The target is a DUF4259 domain-containing protein from Delftia: MGTWSTEIFGNDESFHWLGLLERKKDYSLIRESFEEINVAKDSYIEIDLASGALAAAEVIAQAYGHPGSSINIVERIAEWLEFDCIESPSPDLLPMARLAVGRVLRPPCEALEGWQSVEDLEEWCQHVRALQARLNMVS

The starting antibody Fv, numbered sequentially along each chain, is: VH: QVQLVQSGSEVKKPGASVTVSCKASGYNSTAHSYHWVRQAPGQGLEWIGWIYLLLDETNYGQKFEDRVSMTRETSISTAYMELRSLRSDDTAVYYCLTLKYTPDDIRDYWGQGTLVTVSS VL: DIQMTQSPSTLSASVGDRVTITCRASQTIDDSLAWYQQKPGKAPNILIYKASILANGVPARFSGGGSGTEFTLTISGLQPDDFATYYCQQSDIDSFTFGQGTKVEIK

Predicted starting complex, target first:
């Protein structure tokens, strides 16, 4: 399980999640990713759940016209949204995404741990907050 | 291992302010909440508030909202708690506390405590 | 802030006894409840989190139960080292409140 950048898709967990999504024709994986984290409260959030929630939120942000900056990820999500998924996102997925992203930024959460430096943690936090901002641009 | 080292004891007059520091060592301290808890002589534990260093966010207990400020200096892994408008019933040992979670365990790390005495 | 109420305030017991301490929250906190032990002159130490999960290194004679608004700490077969004050503590993302404490004393 590797991490090679501070970007949201800069790790194996997020790429694995995206591969699972590409085998789906609807938003059920995205909804499940949000539901599980949004009921956690003070429970420990493991890395696969945190990574999945951030990846799912990127899909929602892009579905509403606010894609991220990683071109190869944007193209994979666009392909899924246009050719594989048979549904539009339910409106309740957007507030669920906003809550899930907020939870990932707070302990206890494995995604906050394991960075080699404070600088890397802060850089990752900037990427997550940029996603948060893009979700908040949707009206 | 995480260690929390607090500043030394203080003697203050009513109406003054006090600042207690809590320096964390042993690992990356930025992605943790630091709680402040006090204990008056012979009394129970009372939560004052927390600061989350990564986002520079605070939350204060309702009793303290008007008189407390919590700040941070991340370059030296230090959290600060200022309590203003001191009264004699603010005499207590003040602790900083952080919790470290793993998937199947929890560890609590407490500072050694700082006695603040408020007397005329 | 959520209010946490412990009972009893003081409990007298002998070595070998089973003791139970109760904690009530002013509103539901699901299982977001911890128990701490404090010996005189020392900082507290966590025993149990998520209502029932023992922190690593805590003896199996300690157990926690309950959910929602009512919680218990049970010590089965009280040992000399267990005479201390016990606090319940609720946590959620925003707050961290303690019960008033239960002192367990030698009978």
């Amino acid at each position: 399980m590797g991490t090679w950048s501070t970007e949201i898709f800069g790790n194996d967990e997020s790429f694995h999640w995206l591969g699972l999504l590409e085998r789906k024709k609807d938003y059920s994986l995205i909804r499940e990713s949000f539901e599980e984290i949004n009921v956690a409260k003070d429970s420990y959030i493991e890395i696969d759940l945190a990574s999945g929630a951030l990846a799912a939120a990127e899909v929602i942000a892009q579905a509403y016209g606010h894609p991220g900056s990683s071109i190869n990820i944007v193209e994979r999500i666009a392909e899924w949204l246009e050719f594989d998924c048979i549904e539009s996102p339910s409106p309740d997925l957007l507030p669920m995404a906003r809550l899930a992203v907020g939870r990932v930024l707070r302990p206890p959460c494995e995604a906050l741990e394991g960075w080699q430096s404070v600088e890397d943690l802060e850089e990752w936090c900037q990427h997550v907050r940029a996603l948060q901002a893009r979700l908040n641009m949707v009206s | 291992q995480v260690q929390l080292v607090q500043s030394g004891s203080e003697v203050k007059k009513p109406g003054a302010s006090v600042t207690v520091s809590c320096k964390a060592s042993g690992y990356n301290s930025t992605a943790h909440s630091y709680h402040w808890v006090r204990q008056a002589p012979g009394q129970g534990l009372e939560w004052i508030g927390w600061i989350y260093l990564l986002l520079d966010e605070t939350n204060y207990g309702q009793k303290f909202e008007d008189r407390v400020s919590m700040t941070r200096e991340t370059s030296i892994s230090t959290a600060y708690m200022e309590l203003r408008s001191l009264r004699s019933d603010d005499t207590a040992v003040y602790y900083c506390l952080t919790l470290k979670y793993t998937p199947d365990d929890i560890r609590d790390y407490w500072g050694q405590g700082t006695l603040v005495t408020v007397s005329s | 802030d959520i209010q946490m109420t412990q009972s009893p305030s003081t409990l007298s017991a002998s070595v070998g006894d089973r003791v139970t301490i109760t904690c009530r929250a002013s509103q539901t906190i699901d299982d977001s409840l911890a128990w701490y032990q404090q010996k005189p002159g020392k900082a507290p130490n966590i025993l149990i989190y998520k209502a029932s999960i023992l922190a690593n290194g805590v003896p199996a004679r300690f157990s926690g139960g309950g959910s929602g608004t009512e919680f218990t700490l049970t010590i089965s077969g009280l040992q000399p080292d267990d005479f201390a004050t016990y606090y319940c503590q609720q946590s959620d993302i925003d707050s961290f409140t303690f019960g008033q404490g239960t002192k367990v004393e030698i009978k």

All structures and binding outcomes here are computed predictions, not measurements.

Computed for heavy H to Y at position 32, S to D at 33, Y to F at 52 and L to I at 54: tighter binding. Heavy Y32 gains a hydrogen bond to target E113, and heavy D33 replaces heavy E57 as the salt-bridge partner of target R106. Lacking a hydroxyl, heavy F52 gives up a hydrogen bond to the target L105 backbone and lies against nonpolar P107 and L112, while heavy I54 adds contact with target E122. The four mutations share the credit and become the baseline.

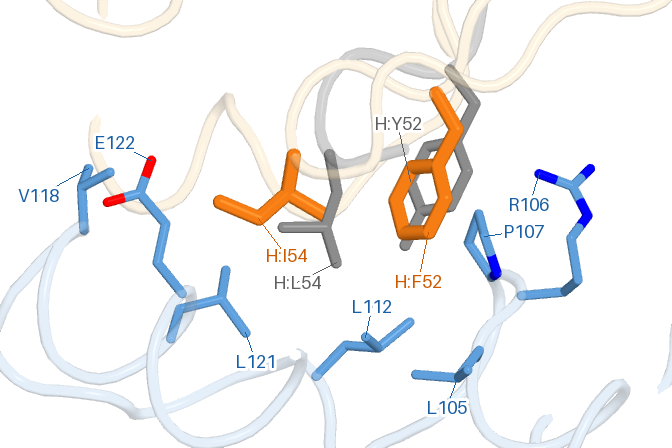
Heavy Y to F at 52 and L to I at 54 near target P107, L112 and L121, with old side chains gray, new ones orange and target residues blue. In every panel, a dashed line is a polar contact in that particular model; the text counts only contacts that most of the models share.

Scoring heavy F to L at position 52, I to L at 54 and T to P at 102 suggests much poorer binding. No reliable pose emerges to explain it, though losing the ring against target P107 and L112 may matter, as may stiffening a loop with proline. The baseline stays.

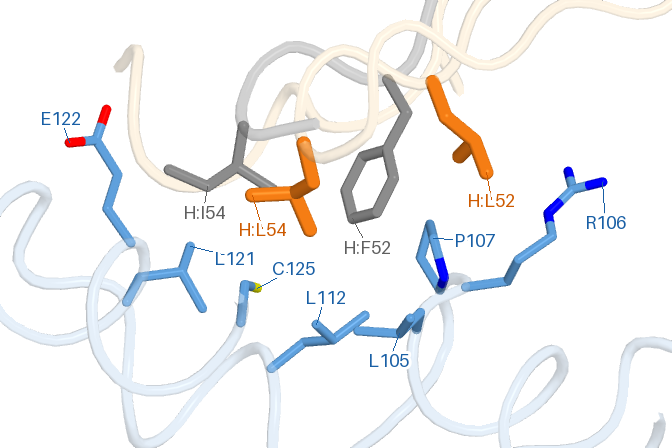
Heavy I to L at 54 and F to L at 52, with target P107, L112 and L121.

The variant bearing heavy S to V at position 29 and R to T at 107, with light S to D at 32, is predicted to bind better than the baseline, and replaces it. Light D32 trades a hydrogen bond to target D42 for a salt bridge to neighbouring K41, although the two aspartates sit close. Neither heavy position touches the target steadily, but heavy E57 regains its bridge to target R106. Better charge pairing may account for the gain.

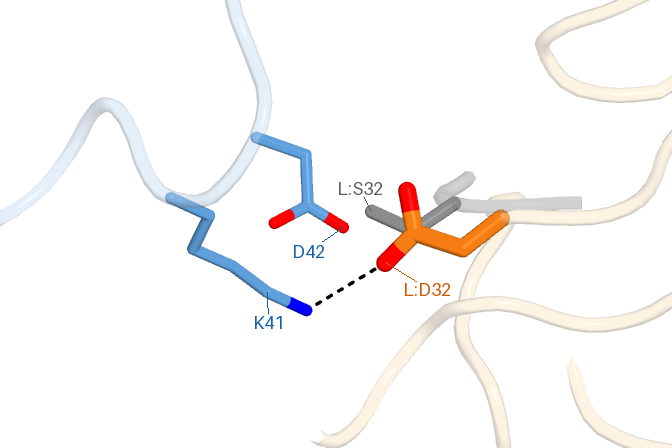
Light S to D at 32, with target K41 and D42.

If heavy Y to F at position 27, L to E at 55 and T to M at 102 are introduced with light D to Q at 32, the predicted verdict is severe impairment. The complex cannot be placed with confidence. Glutamate plausibly suits the nonpolar surface of target L105 and C125 poorly, and glutamine cannot form the salt bridge to target K41.

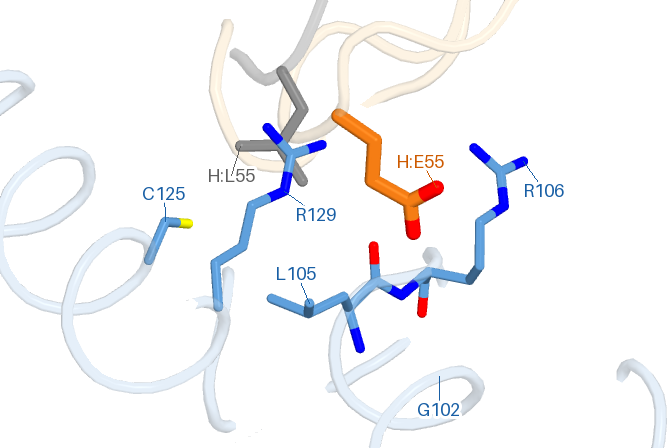
Heavy L to E at 55, laid onto the baseline pose near target L105, C125 and R129.

The variant with heavy N to S at position 28 and T to V at 30 is modelled as a better binder and is carried forward. Heavy S28 hydrogen-bonds to the target backbone at G114 instead of E113, and heavy Y27 joins it there. Heavy V30 rests on target V118, which threonine only grazed; a methyl in place of a hydroxyl probably suits that nonpolar partner.

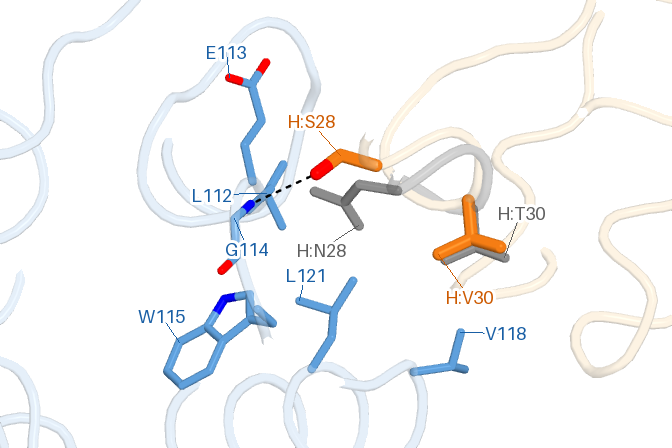
Heavy N to S at 28 and T to V at 30, with target E113, G114 and V118.

As a result of heavy V to L at position 30, F to T at 52 and L to F at 55, with light D to Y at 92, much predicted affinity is lost. Without a dependable pose, the cause is uncertain. The mutations reshape the side chains covering target V118, P107 and L105, and remove a charge paired with target K41.

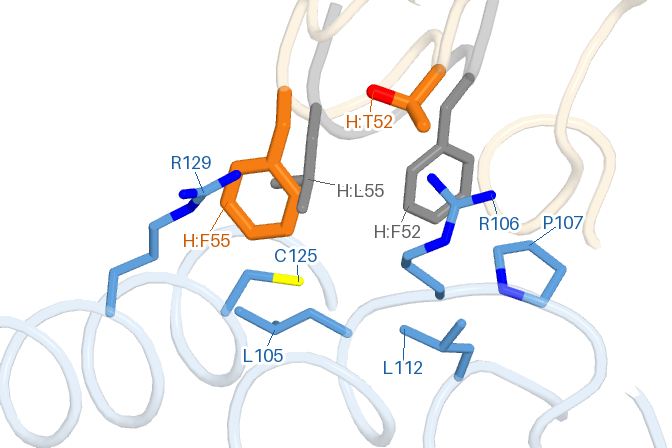
Heavy L to F at 55 and F to T at 52, with target L105, P107 and C125.

Computed for heavy D to E at position 33 and L to F at 55: far weaker binding, with no trustworthy pose. Glutamate keeps the charge but may be too long to pair well with target R106, or the phenyl ring may crowd target L105 and C125.

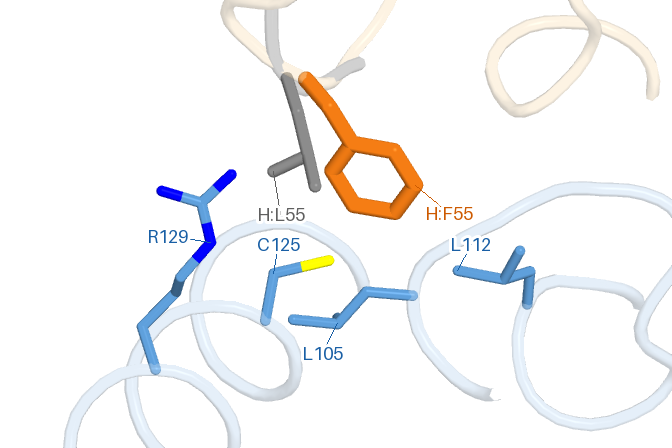
Heavy L to F at 55, laid onto the baseline pose near target L105 and C125.

Scoring heavy D to I at position 33, I to L at 54 and D to N at 105, with light D to S at 32, suggests poorer binding. Heavy I33 touches target P107 but cannot bridge to R106, and light S32 gives up the bridge to target K41. Hydrogen bonds to the target G114 backbone also vanish. Light D94 picks up target R106, apparently without making up the difference.

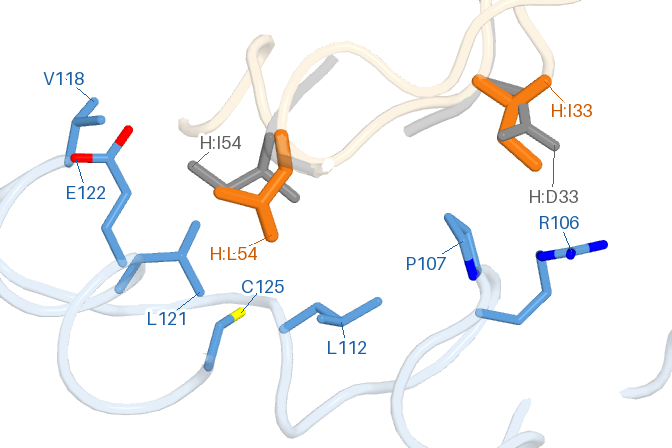
Heavy I to L at 54 and D to I at 33, with target R106, P107 and L121.

The variant bearing heavy S to Y at position 28, Y to H at 32 and Y to M at 101, with light S to A at 91, is expected to bind far worse than the baseline. Heavy Y28 finds the target backbone at W115 and Q116, but the hydrogen bonds to G114 go. The shorter heavy H32 no longer reaches target E113, and light D32 parts from target K41. These losses seem to outweigh the new contacts.

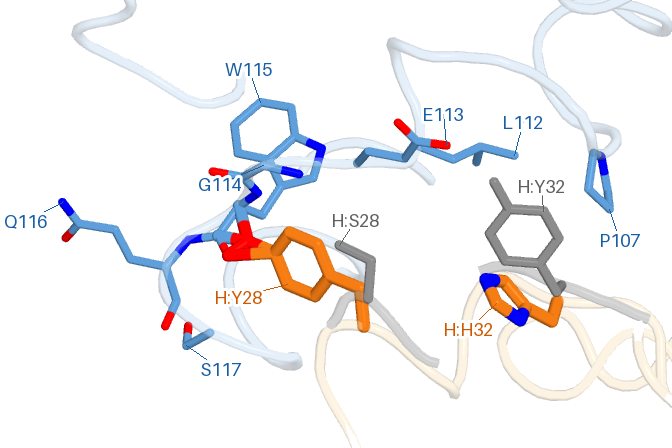
Heavy S to Y at 28 and Y to H at 32, with target E113, G114 and W115.

If heavy L to W at position 55 is introduced with light D to Q at 32 and K to L at 50, binding is predicted to suffer greatly. Heavy W55 meets target C125 and R129 but leaves L105, while the light mutations remove salt bridges to target K41 and D42. Either change could be responsible.

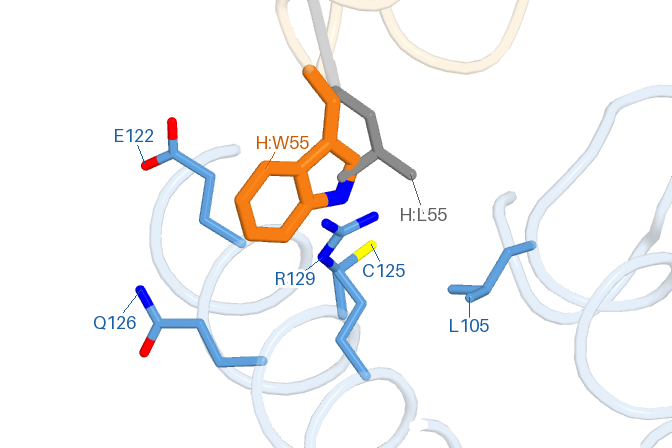
Heavy L to W at 55, with target L105, C125 and R129.

The variant with heavy S to N at position 28, D to Y at 33 and I to L at 54, plus light I to N at 53, is modelled as a worse binder. Heavy N28 hydrogen-bonds to the target backbone at L112, E113 and W115, and light N53 makes no steady contact. Target R106, however, loses its bridge to heavy position 33 and its packing with heavy W50 and F52, a likely source of the decline.

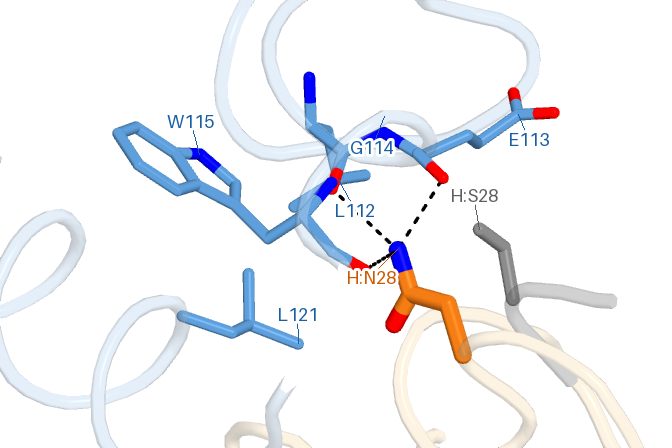
Heavy S to N at 28, with target L112, E113 and W115.

As a result of heavy I to A at position 106 and light I to L at 93, predicted affinity is essentially unchanged. Neither isoleucine engages the target steadily, nor does the alanine, and light L93 only brushes target K41 and D42. The baseline is retained.

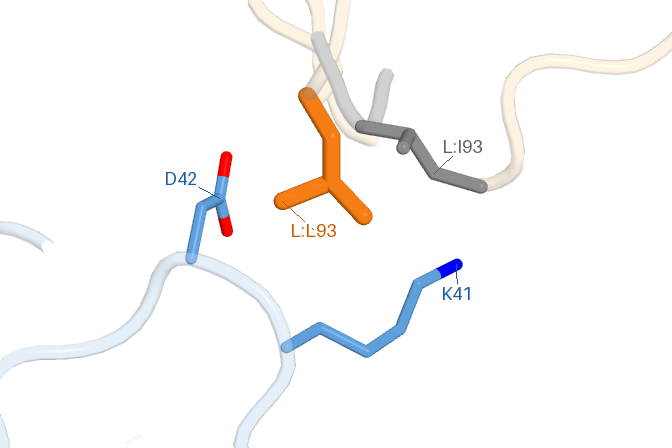
Light I to L at 93, with target K41 and D42.

Computed for heavy A to L at position 31, L to F at 55 and E to R at 57, with light D to Y at 92: weaker binding. The antibody adopts a different pose, with heavy L31 on target W17, heavy F55 on target L29 and heavy R57 paired with target E32. Heavy E57 bridges target R106 and R129 in the baseline, so reversing its charge may disfavor the original site.

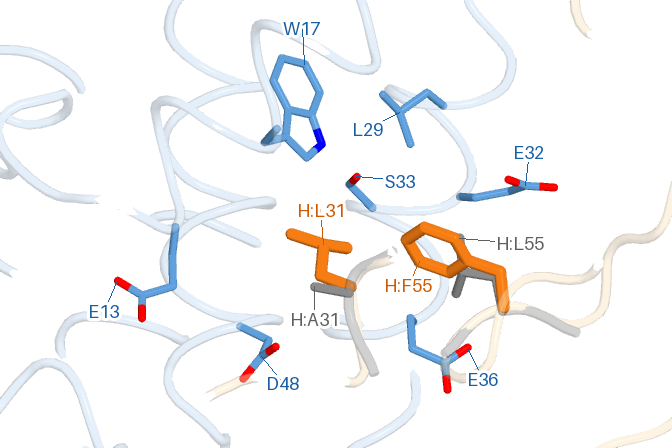
Heavy A to L at 31 and L to F at 55, with the old binder laid onto the new pose near target W17, L29 and D48.

Scoring heavy D to G at position 56, with light D to F at 92, S to T at 95 and F to W at 96, suggests better binding, and this variant becomes the baseline. None of the new residues holds a steady target contact, and light position 92 loses its bridge to target K41. Heavy framework residue T74 gains a hydrogen bond to target E122, but the contacts do not clearly explain the improvement.

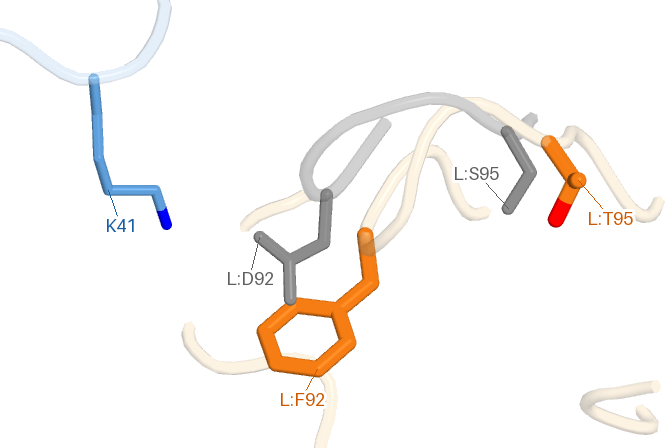
Light D to F at 92 and S to T at 95, with target K41.

The variant bearing heavy F to Y at position 52, L to G at 55 and P to T at 103, with light D to N at 30, is predicted to hold the target far less well. Heavy Y52 recovers its hydrogen bond to the target L105 backbone but leaves L112, and heavy T103 trades packing on target Y44 and E46 for a hydrogen bond to the latter. Glycine abandons target L105, C125 and R129, and light N30 drops the bridge to target K41. The new hydrogen bonds appear to be poor compensation.

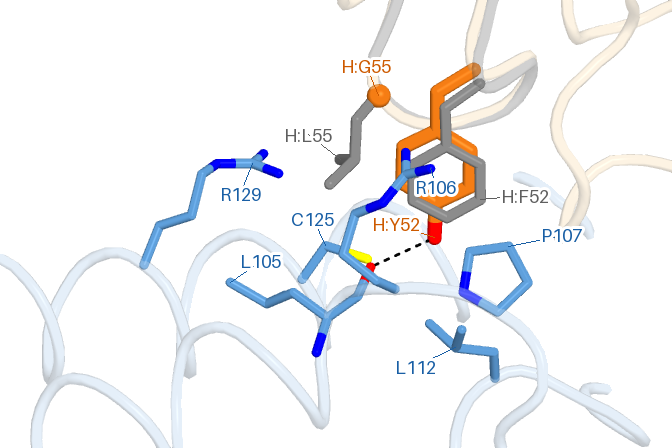
Heavy F to Y at 52 and L to G at 55, with target L105, L112 and C125.

If heavy Y to Q at position 32, F to L at 52, L to R at 55 and P to G at 103 are introduced, the computed verdict is a large impairment. Heavy Q32 keeps the hydrogen bond to target E113, but heavy L52 retains only target P107, and heavy G103 scarcely reaches target Y44. Heavy R55 sits beside target R129, probably adding repulsion to the thinner packing.

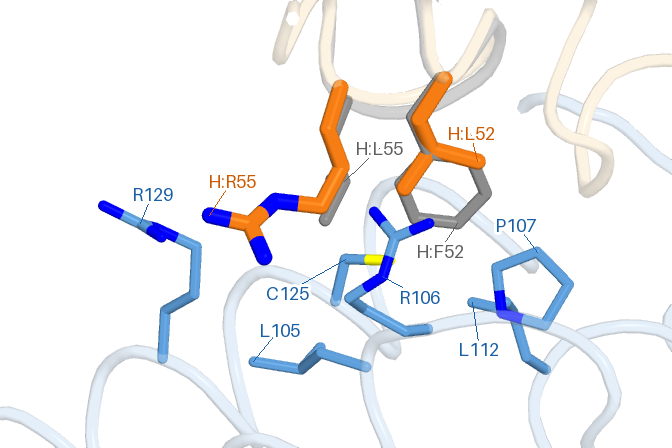
Heavy F to L at 52 and L to R at 55, with target P107 and R129.

The variant with heavy A to L at position 31 and L to Y at 55 is modelled as a far worse binder, with no credible pose. Both mutations enlarge side chains already in contact, the first with target L112 and the second with target L105, C125 and R129, so crowding is a reasonable guess.

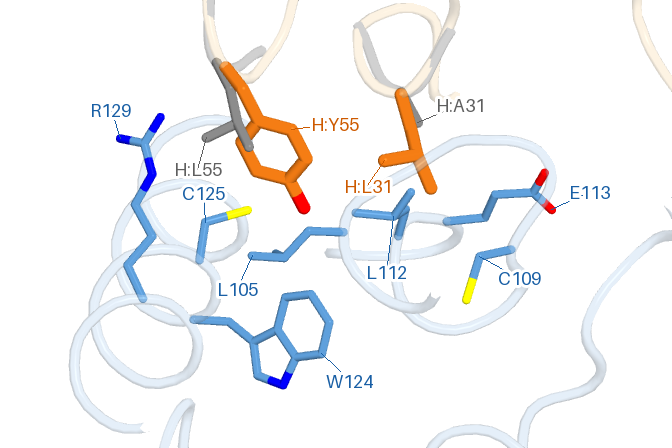
Heavy L to Y at 55 and A to L at 31, laid onto the baseline pose near target L105, L112 and C125.

The best design is the standing baseline, which has a confidently modelled interface and is predicted to bind far better than the start. It carries heavy S28, V29, V30, Y32, D33, F52, I54, G56 and T107, with light D32, F92, T95 and W96: VH: QVQLVQSGSEVKKPGASVTVSCKASGYSVVAYDYHWVRQAPGQGLEWIGWIFLILGETNYGQKFEDRVSMTRETSISTAYMELRSLRSDDTAVYYCLTLKYTPDDITDYWGQGTLVTVSS VL: DIQMTQSPSTLSASVGDRVTITCRASQTIDDDLAWYQQKPGKAPNILIYKASILANGVPARFSGGGSGTEFTLTISGLQPDDFATYYCQQSFIDTWTFGQGTKVEIK

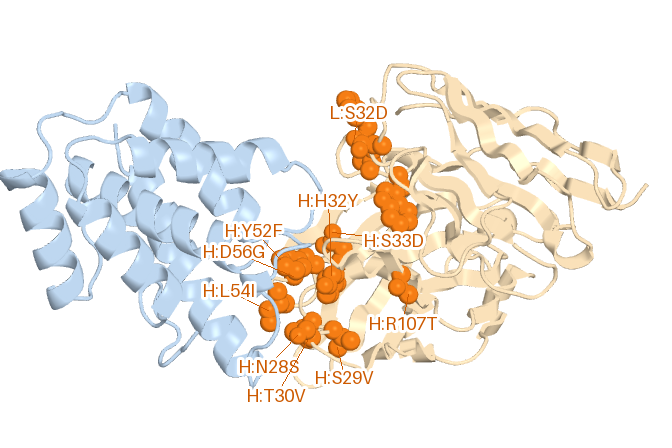
The final complex, with the target pale blue, the binder pale orange and side chains that differ from the start as orange spheres.

The predictions favor a closely fitted nonpolar centre, although no mutation is tested alone. Heavy F52 lays a ring on target L105, P107 and L112, heavy I54 covers target L121 and E122, and heavy L55 fits target L105, C125 and R129. Compact heavy V30 and A31 meet target V118 and L112.

Around this centre, they favor matched polar partners: heavy Y27 and S28 for the target G114 backbone, heavy Y32 for target E113, acidic heavy D33 and E57 for target R106, and acidic light D30 and D32 for target K41. They argue against stripping these charges, enlarging heavy A31 or removing the ring at heavy position 52. Most often they argue against replacing heavy L55, since every variant with a charged residue, an aromatic ring or glycine there is predicted to bind worse.